Side-chain replacements in a minibinder against an archaeal nucleotidyltransferase domain

The starting design was a two-helix, 70-residue minibinder set against a polymerase beta nucleotidyltransferase domain-containing protein from the TACK group. All structures and outcomes described here were predicted by a model, and none was measured experimentally.

Target sequence: MLKYSTGENPVARKIMLNNVLPRLRALFNEMKGVKVEILFGSIARDGASSHDVDIALLGEENLLYLGYVVSKVAEALGISEDQVDVVSMNQCNPILLSRILGEGVLIKGVNP

Starting binder sequence: SMEKNQKVWDDFKKDNGKMVKKYEKKFEKARKELGGKEMEKKLEKIMKKMKKEAVEMIEVLVKNFEIVNQ

The predicted pose of the binder on its target:
């Protein structure tokens, strides 16, 4: 019953940047072929998201690779694949790319 | 290290902000001075230039990551 205390549940229904970021860093540290990984969208802007996790990637490009990344991110975060959006920075129009680069939170980058 | 990568990223975001402000001014100028299909063609040219500059900045970003992790 005490699990419903006010301090324990204010963000229970939201995906929090501070919880997600270490898990994504661990995931991407084990992946080869991806050089830059960036969170964007509401999780980056607001530190939380009610539903979606948006990730932009730069690296070796393959359509099957993006689907693989969606699956691994969903697994690492314990969420549905429908909640994970992955885009290639090489395929973004300049308006979206500028938004990603401006609001983005770095997950890893090259060779940490 | 992630600390060095974060510093590179923070510096890059400042450069990106300057680029965005530059192109926002170019977009606004085109909208004020032109109309119709002429405006649309100018906006498209500006967007292509913006994309090229953004790609070049990303290439520098990757190089800077490599430098701080060698």
């Amino acid at each position: 019953m005490l699990k419903y205390s006010t301090g324990e549940n204010p963000v229970a229904r939201k995906i929090m940047l501070n919880n997600v970021l270490p898990r994504l860093r661990a995931l991407f540290n084990e992946m080869k072929g991806v050089k830059v990984e960036i969170l964007f969208g509401s999780i980056a802007r607001d530190g939380a998201s009610s539903h979606d996790v948006d990730i932009a990637l730069l690296g070796e490009e393959n359509l099957l690779y993006l689907g693989y990344v969606v699956s691994k991110v969903a697994e690492a975060l314990g969420i549905s694949e429908d909640q994970v959006d992955v885009v290639s920075m090489n395929q973004c129009n300049p308006i979206l790319l500028s938004r990603i680069l401006g609001e983005g939170v770095l997950i890893k980058g090259v060779n940490p | 290290s992630m600390e060095k990568n974060q510093k590179v990223w923070d510096d890059f975001k400042k450069d990106n902000g300057k680029m965005v402000k530059k192109y926002e001014k170019k977009f606004e100028k085109a909208r004020k001075e032109l109309g119709g299909k002429e405006m649309e063609k100018k906006l498209e040219k500006i967007m292509k230039k913006m994309k090229k500059e953004a790609v070049e900045m990303i290439e520098v970003l990757v190089k800077n990551f490599e430098i701080v992790n060698q």

On the binder's first helix, Trp9 lay against target Ile38, Leu101, Gly104 and Leu106, and both it and Lys13 hydrogen-bonded to the Gly104 backbone. Binder Phe12 and Asn16 also met target Leu101. On the second helix, Met47, Met50 and Lys51 gathered around target Pro94, and Ile58 touched target Leu58, Leu97 and Leu101. Near the binder's C-terminus, Phe65 covered target Val36, Leu106, Gly109 and Val110, while Asn69 bonded to the Val110 backbone. Each mutant was made from the running best and compared with it.

1. W9F gave a predicted gain and became the running best. The smaller ring on the first helix stayed against target Ile38 and Leu106, but gave up Leu101 and Gly104, including the backbone hydrogen bond. Phenylalanine suits such aliphatic neighbours, although the contacts alone did not explain the improvement.

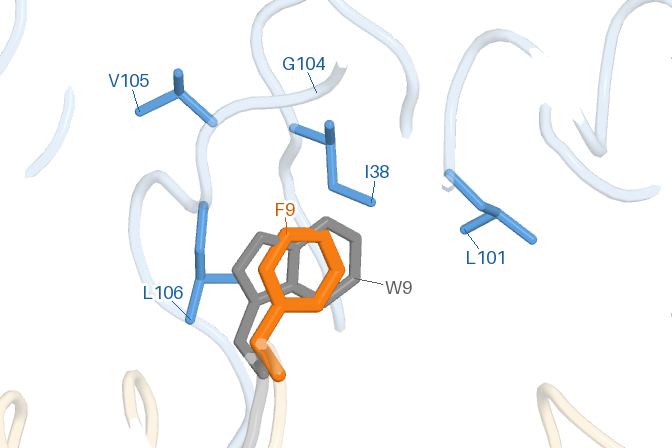
W9F, with the old side chain in gray, the new one in orange, and target residues including Ile38, Leu101 and Leu106 in blue. Each close-up shows one of several predicted models, with close polar atoms joined by dashes; the text goes by what most predictions agree on, which may be fewer bonds.

2. F9Y+E66R was a far poorer predicted binder and was dropped. Tyr9 reached target Gly104 and hydrogen-bonded to the Leu101 backbone. On the second helix, Arg66 sat more closely against target Val110 than glutamate had, but brought its positive charge near target Lys35. Binder Met2 and Asn5 also lost their hold on target Lys108. Charge repulsion may have outweighed the new bond.

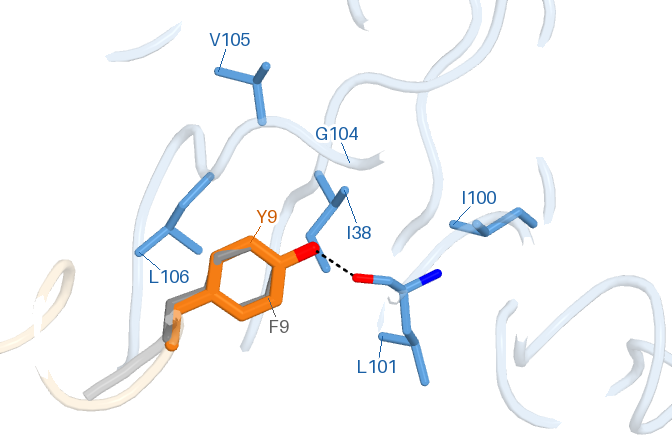
F9Y near target Ile38, Leu101, Gly104 and Leu106.

3. M47E+V62W caused a large predicted loss, and the binder could not be placed reliably. Met47 had covered target Pro94 and Ile95, a nonpolar surface ill suited to a carboxylate. Val62 had only grazed target Lys35, Val36, Leu58 and Val110, and tryptophan may have been too bulky there. Either replacement could have been responsible.

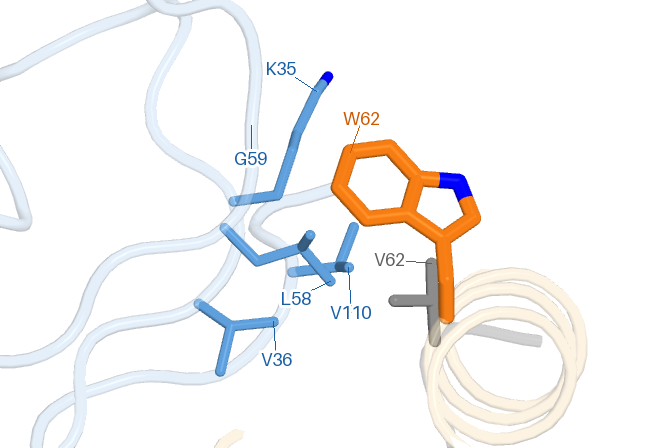
V62W near target Lys35, Val36, Leu58 and Val110.

4. Q6L+F9Y was expected to be a stronger binder, and both replacements were carried forward. Leu6 settled against target Leu106, which glutamine had only brushed, pairing two hydrophobic side chains. Tyr9 kept Ile38 and Leu106, added Gly104 and again bonded to the target's Leu101 backbone. The contrast with mutant 2 suggested that Arg66 had been harmful, that Leu6 was helpful, or both.

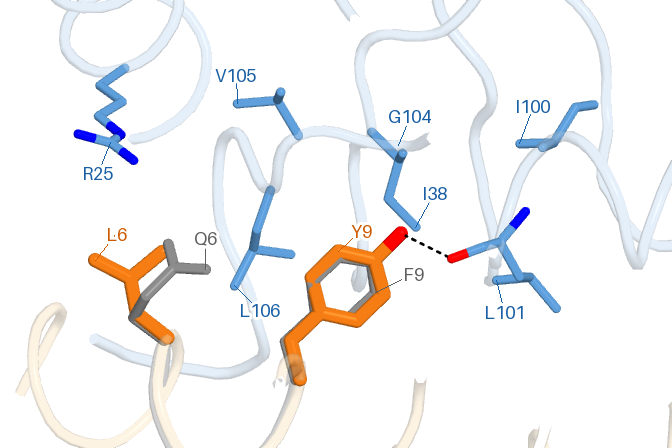
Q6L and F9Y near target Ile38, Leu101, Gly104 and Leu106.

5. N5S was expected to be a much weaker binder, so Asn5 stayed. Near the start of the first helix, asparagine had made light contact with target Leu106, Gly109 and Val110, whereas the shorter serine reached only Leu106. So small a difference did not account for the size of the loss.

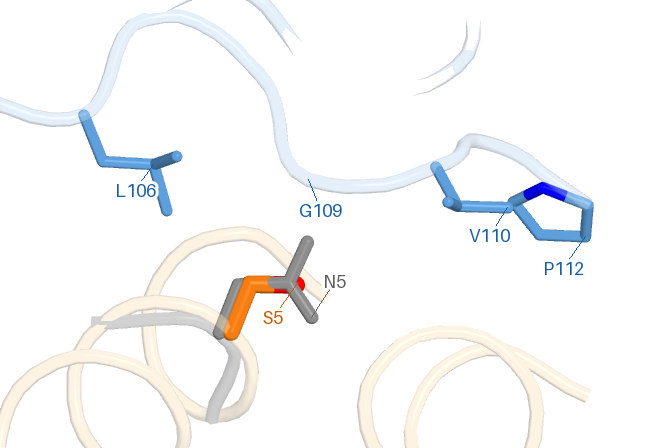
N5S near target Leu106, Gly109, Val110 and Pro112.

6. K13R+V55D produced a predicted loss and was not kept. Lys13 had bonded to the target's Gly104 backbone, but Arg13 only skimmed Leu101 to Gly104. Asp55 replaced a second-helix valine that had no consistent partner, and put a charge beside hydrophobic target Leu97. Binder Lys51 also lost its bond to the target's Cys92 backbone. The missing bonds or the poorly matched carboxylate could have been the cause.

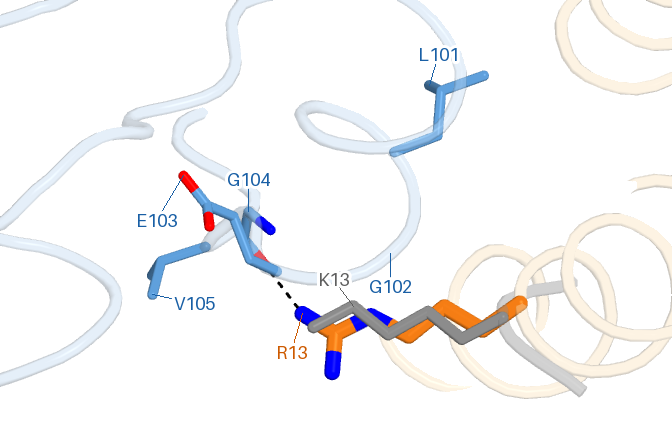
K13R beside the target segment from Leu101 to Val105.

7. K13R+N16F+M47Y+A54K was a better predicted binder and became the running best. This time Arg13 bonded to the backbone of target Leu101 and Gly102, at the end of a helix, where free carbonyls typically welcome a positive donor. Phe16 traded asparagine's bond to target Ser98 for broad contact with Pro94, Leu97, Ser98 and Leu101. Tyr47 kept target Pro94 but not Ile95. Where alanine had just brushed target Leu97, Lys54 stretched across Asn90, Pro94 and Leu97 and bonded to the backbone of Met89, Asn90 and Cys92. The added burial and backbone bonding probably both helped, but no single replacement could be credited.

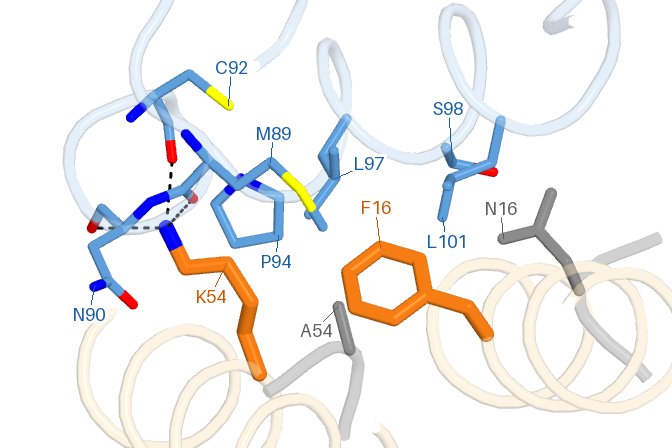
N16F and A54K near target Met89, Asn90, Cys92, Pro94, Leu97 and Leu101.

8. L6K+F12E+R13F+G17T led to a large predicted loss, with no dependable binding arrangement. Charges replaced Leu6 and Phe12, which had rested on target Leu106 and Leu101, respectively. Phenylalanine could not supply the backbone bonds of Arg13, and threonine added a branched side chain near target Ser98. The first helix had probably become a poor match in several places.

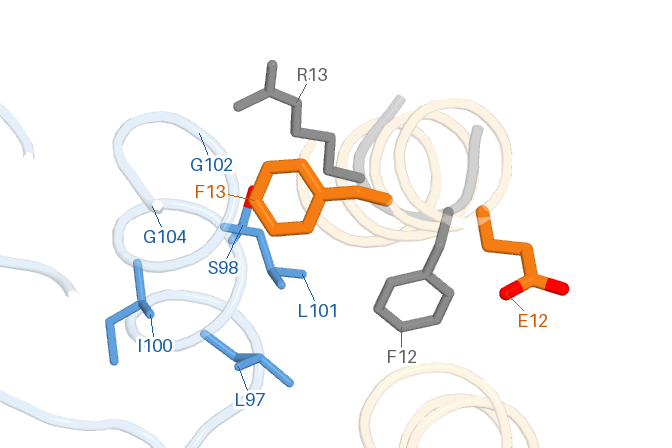
R13F and F12E, overlaid on the earlier design's pose, near target Leu97, Leu101, Gly102 and Gly104.

9. Y9H+R13T+F16I+G17Y was a much poorer predicted binder, and its position on the target was uncertain. Tyr9, Arg13 and Phe16 had all touched target Leu101, and the first two had bonded to the backbone there. Their shorter substitutes may have fallen short of this surface, while Tyr17 added bulk where glycine had lain close to target Ser98.

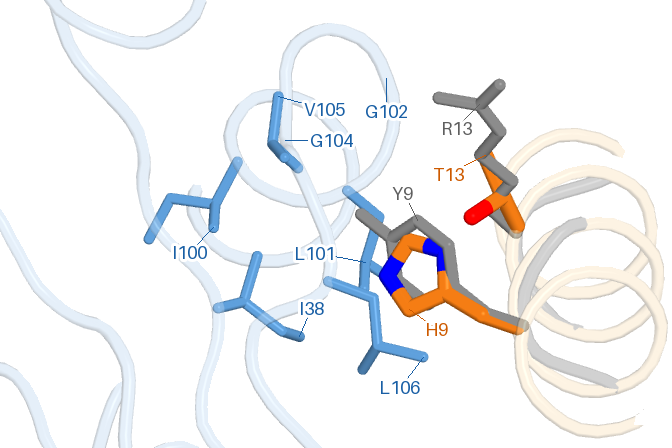
Y9H and R13T, overlaid on the earlier design's pose, near target Ile38, Leu101, Gly102 and Gly104.

10. F16H was expected to be a weaker binder, and Phe16 was retained. Histidine met the same target residues, Pro94, Leu97, Ser98 and Leu101, but binder Arg13 lost its backbone bonds and Met50 left target Ile95. This single replacement suggested that the largely nonpolar patch preferred a hydrophobic ring to a smaller, polar one.

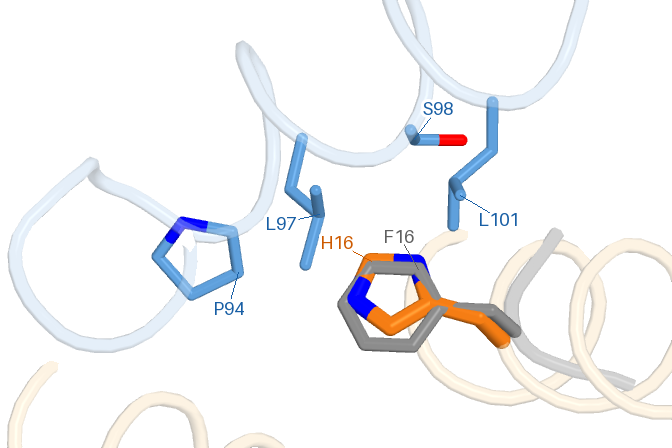
F16H against target Pro94, Leu97, Ser98 and Leu101.

11. Y9N+Y47F brought a large predicted loss. The binder adopted a different pose in which Asn9 had no lasting contact, and Phe47 left target Pro94 for Ile38, Leu101, Gly104 and Leu106. That was the site Tyr9 had filled, which suggested that the patch attracted an aromatic ring even from the other helix.

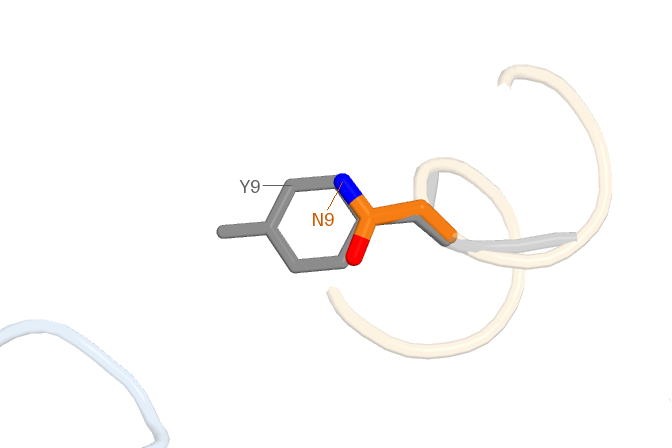
Y9N, with the earlier binder overlaid on the mutant's pose and no target residue near enough to be drawn.

12. F16Y+V20L+I58V+E66A was expected to be a far weaker binder. Tyr16 bonded to the backbone of target Pro94 but no longer lay against that residue, and Leu20 met target Ser98 as valine had. The smaller Val58 kept target Leu58 but lost Met89, and Ala66 let go of target Val110. Binder Arg13 also lost its bond to target Gly102. The new hydrogen bond apparently did not offset these scattered losses.

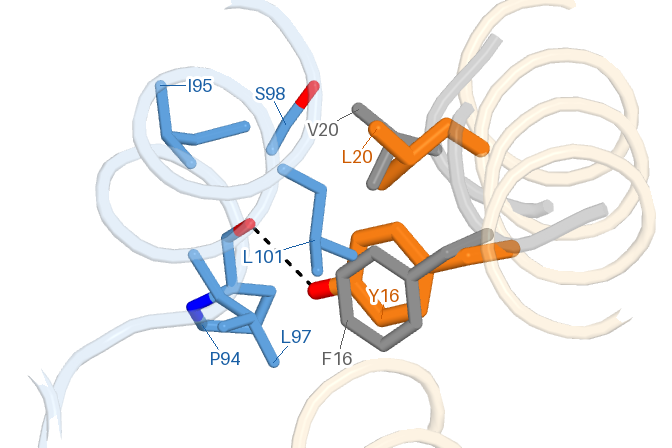
F16Y and V20L near target Pro94, Leu97, Ser98 and Leu101.

13. For M2L+Y9V+F12A+E66K the predicted loss was large, and no trustworthy pose emerged. Met2 had touched target Arg25, and Glu66 had touched target Val110. Removing the rings of Tyr9 and Phe12 probably uncovered target Leu101 and its neighbours, and valine could not reproduce the tyrosine's bonds. Lys66 may also have met the repulsion suspected in mutant 2.

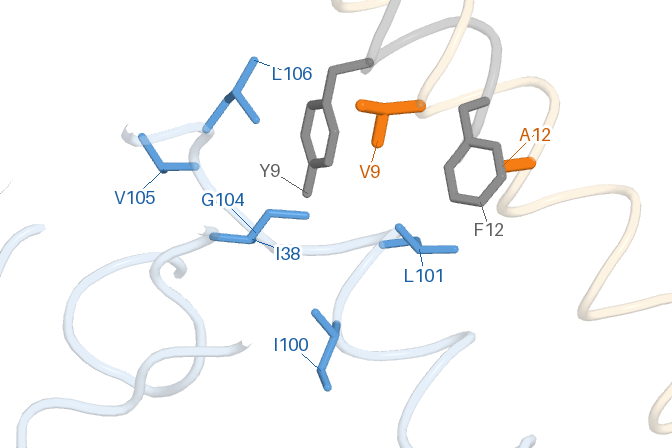
Y9V and F12A near target Ile38, Leu101, Gly104 and Leu106.

14. M50F+K51W was a far poorer predicted binder, for which the model settled on no reliable placement. On the second helix, Met50 had fitted against target Pro94 and Ile95, and Lys51 against Pro94. Two rigid rings in place of flexible chains may have crowded this part of the interface.

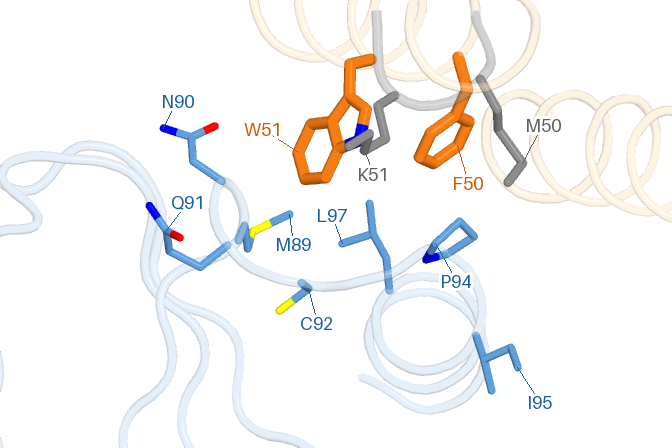
M50F and K51W near target Cys92, Pro94, Ile95 and Leu97.

15. R13E+F16L+G17K+Y47F resulted in a large predicted loss. The binder took another pose, with Glu13 on target Pro94, Leu16 on Pro94 and Leu97, and Lys17 making no persistent contact. Glutamate could not donate the backbone bonds that arginine had made. As in mutant 11, Phe47 moved to target Ile38, Gly104 and Leu106, so the shared Y47F may have encouraged the rearrangement, although it was never tested alone.

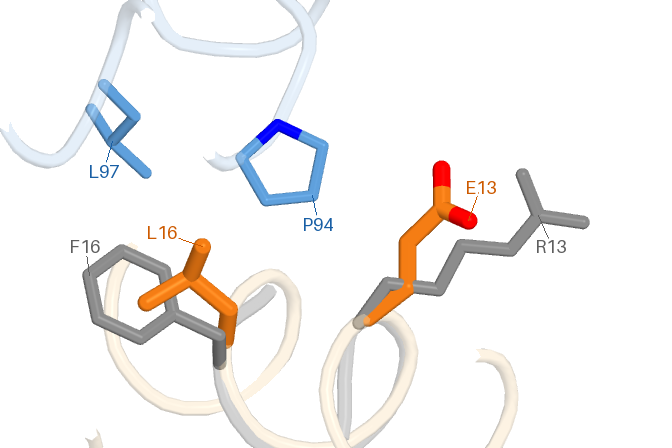
R13E and F16L near target Pro94 and Leu97, with the earlier binder overlaid on the mutant's pose.

16. N69D gave a predicted loss, and Asn69 remained. The asparagine had bonded to the target's Val110 backbone, whereas aspartate found no stable partner. The pose shifted, bringing binder Phe65 and Ile67 onto target Lys35, pulling Leu6 off target Leu106 and breaking the bond from Tyr9 to target Leu101. The amide, which can donate a hydrogen bond as a carboxylate cannot, probably helped to anchor this end.

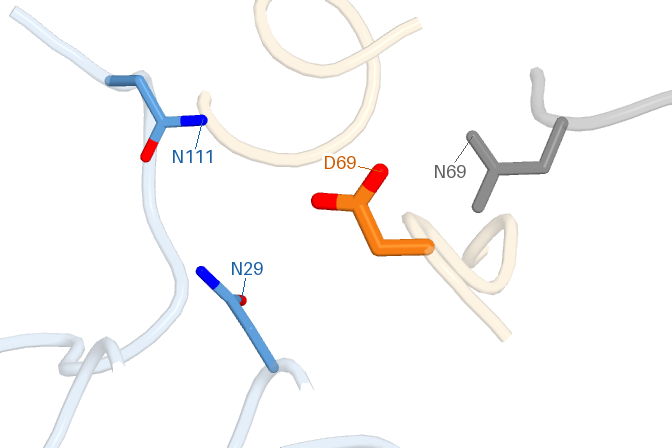
N69D near target Asn29 and Asn111, with the earlier binder overlaid on the mutant's pose.

17. F16L+Y47W+K54S+I58F was expected to be a much weaker binder and could not be positioned with confidence. Leucine removed the ring that had spanned target Pro94 to Leu101, and serine was probably too short for the backbone bonds of Lys54. Trp47 added bulk by target Pro94, as did Phe58 by target Leu58 and Met89. These effects could not be separated.

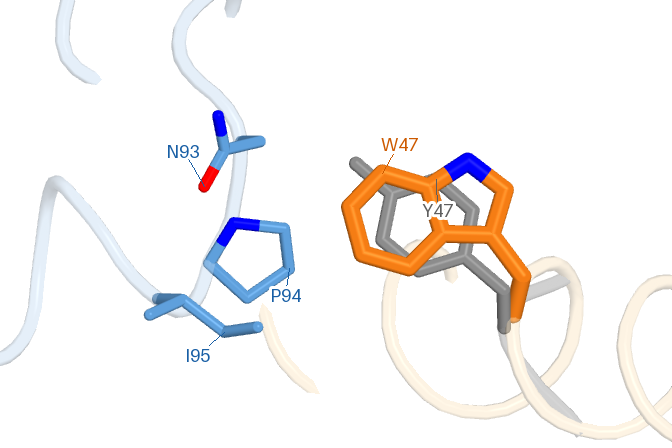
Y47W, overlaid on the earlier design's pose, near target Asn93, Pro94 and Ile95.

18. L6N+R13K+K37E+K54A showed a large predicted loss, and its pose was unresolved. Asn6 put a polar group in place of the leucine on target Leu106, while Glu37 reversed a charge that had no regular target contact. Lys13 and Ala54 restored starting residues, presumably giving up the backbone bonds at target Leu101 and Gly102 and along the Met89 to Cys92 loop.

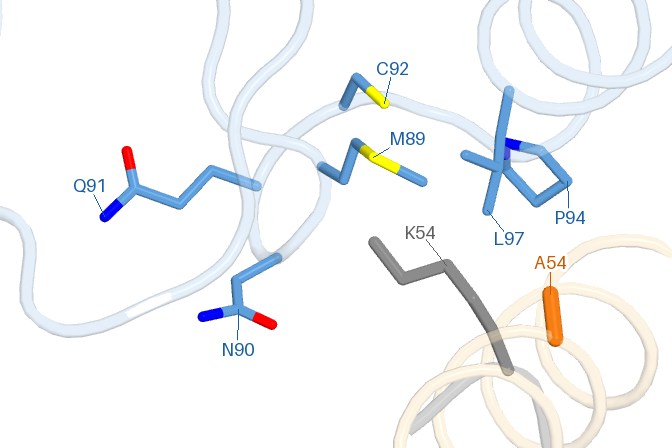
K54A near target Met89, Asn90, Cys92, Pro94 and Leu97.

The best design overall was mutant 7, which differed from the start by Q6L+W9Y+K13R+N16F+M47Y+A54K. It was a far better predicted binder than the starting design, and its interface was modelled with confidence.

Final binder sequence: SMEKNLKVYDDFRKDFGKMVKKYEKKFEKARKELGGKEMEKKLEKIYKKMKKEKVEMIEVLVKNFEIVNQ

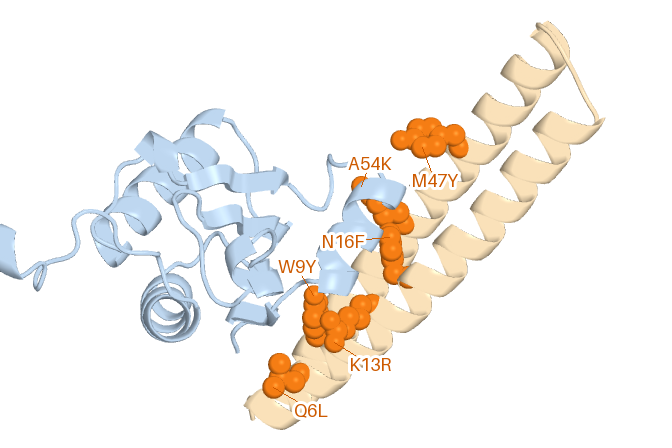
The whole final complex, with the target in pale blue, the binder in pale orange and the side chains that differ from the start as orange spheres.

The predictions favored hydrophobic coverage of the target surface from Pro94 through Leu101 to Leu106 and Ile38. On the first helix this meant leucine at position 6, a phenylalanine or tyrosine ring at 9, and phenylalanine at 12 and 16. On the second, Tyr47 and the flexible Met50 and Lys51 surrounded target Pro94, Ile58 met target Leu58 and Met89, and Phe65, which was never varied, covered the Val36 and Val110 patch. The final design's hydrogen bonds went to the target backbone, from Tyr9, the long basic Arg13 and Lys54, and the amide of Asn69.

Single replacements supported phenylalanine over tryptophan at binder position 9, phenylalanine over histidine at 16, asparagine over serine at 5, and asparagine over aspartate at 69. With less certainty, because these changes came in combinations, the predictions disfavored small or polar substitutes for the first helix's hydrophobic residues, short side chains at 13 and 54, and acids at 47 or 55. They also weighed against phenylalanine at 47, bulky rings at 50, 51, 58 or 62, and a positive charge at 66 near target Lys35.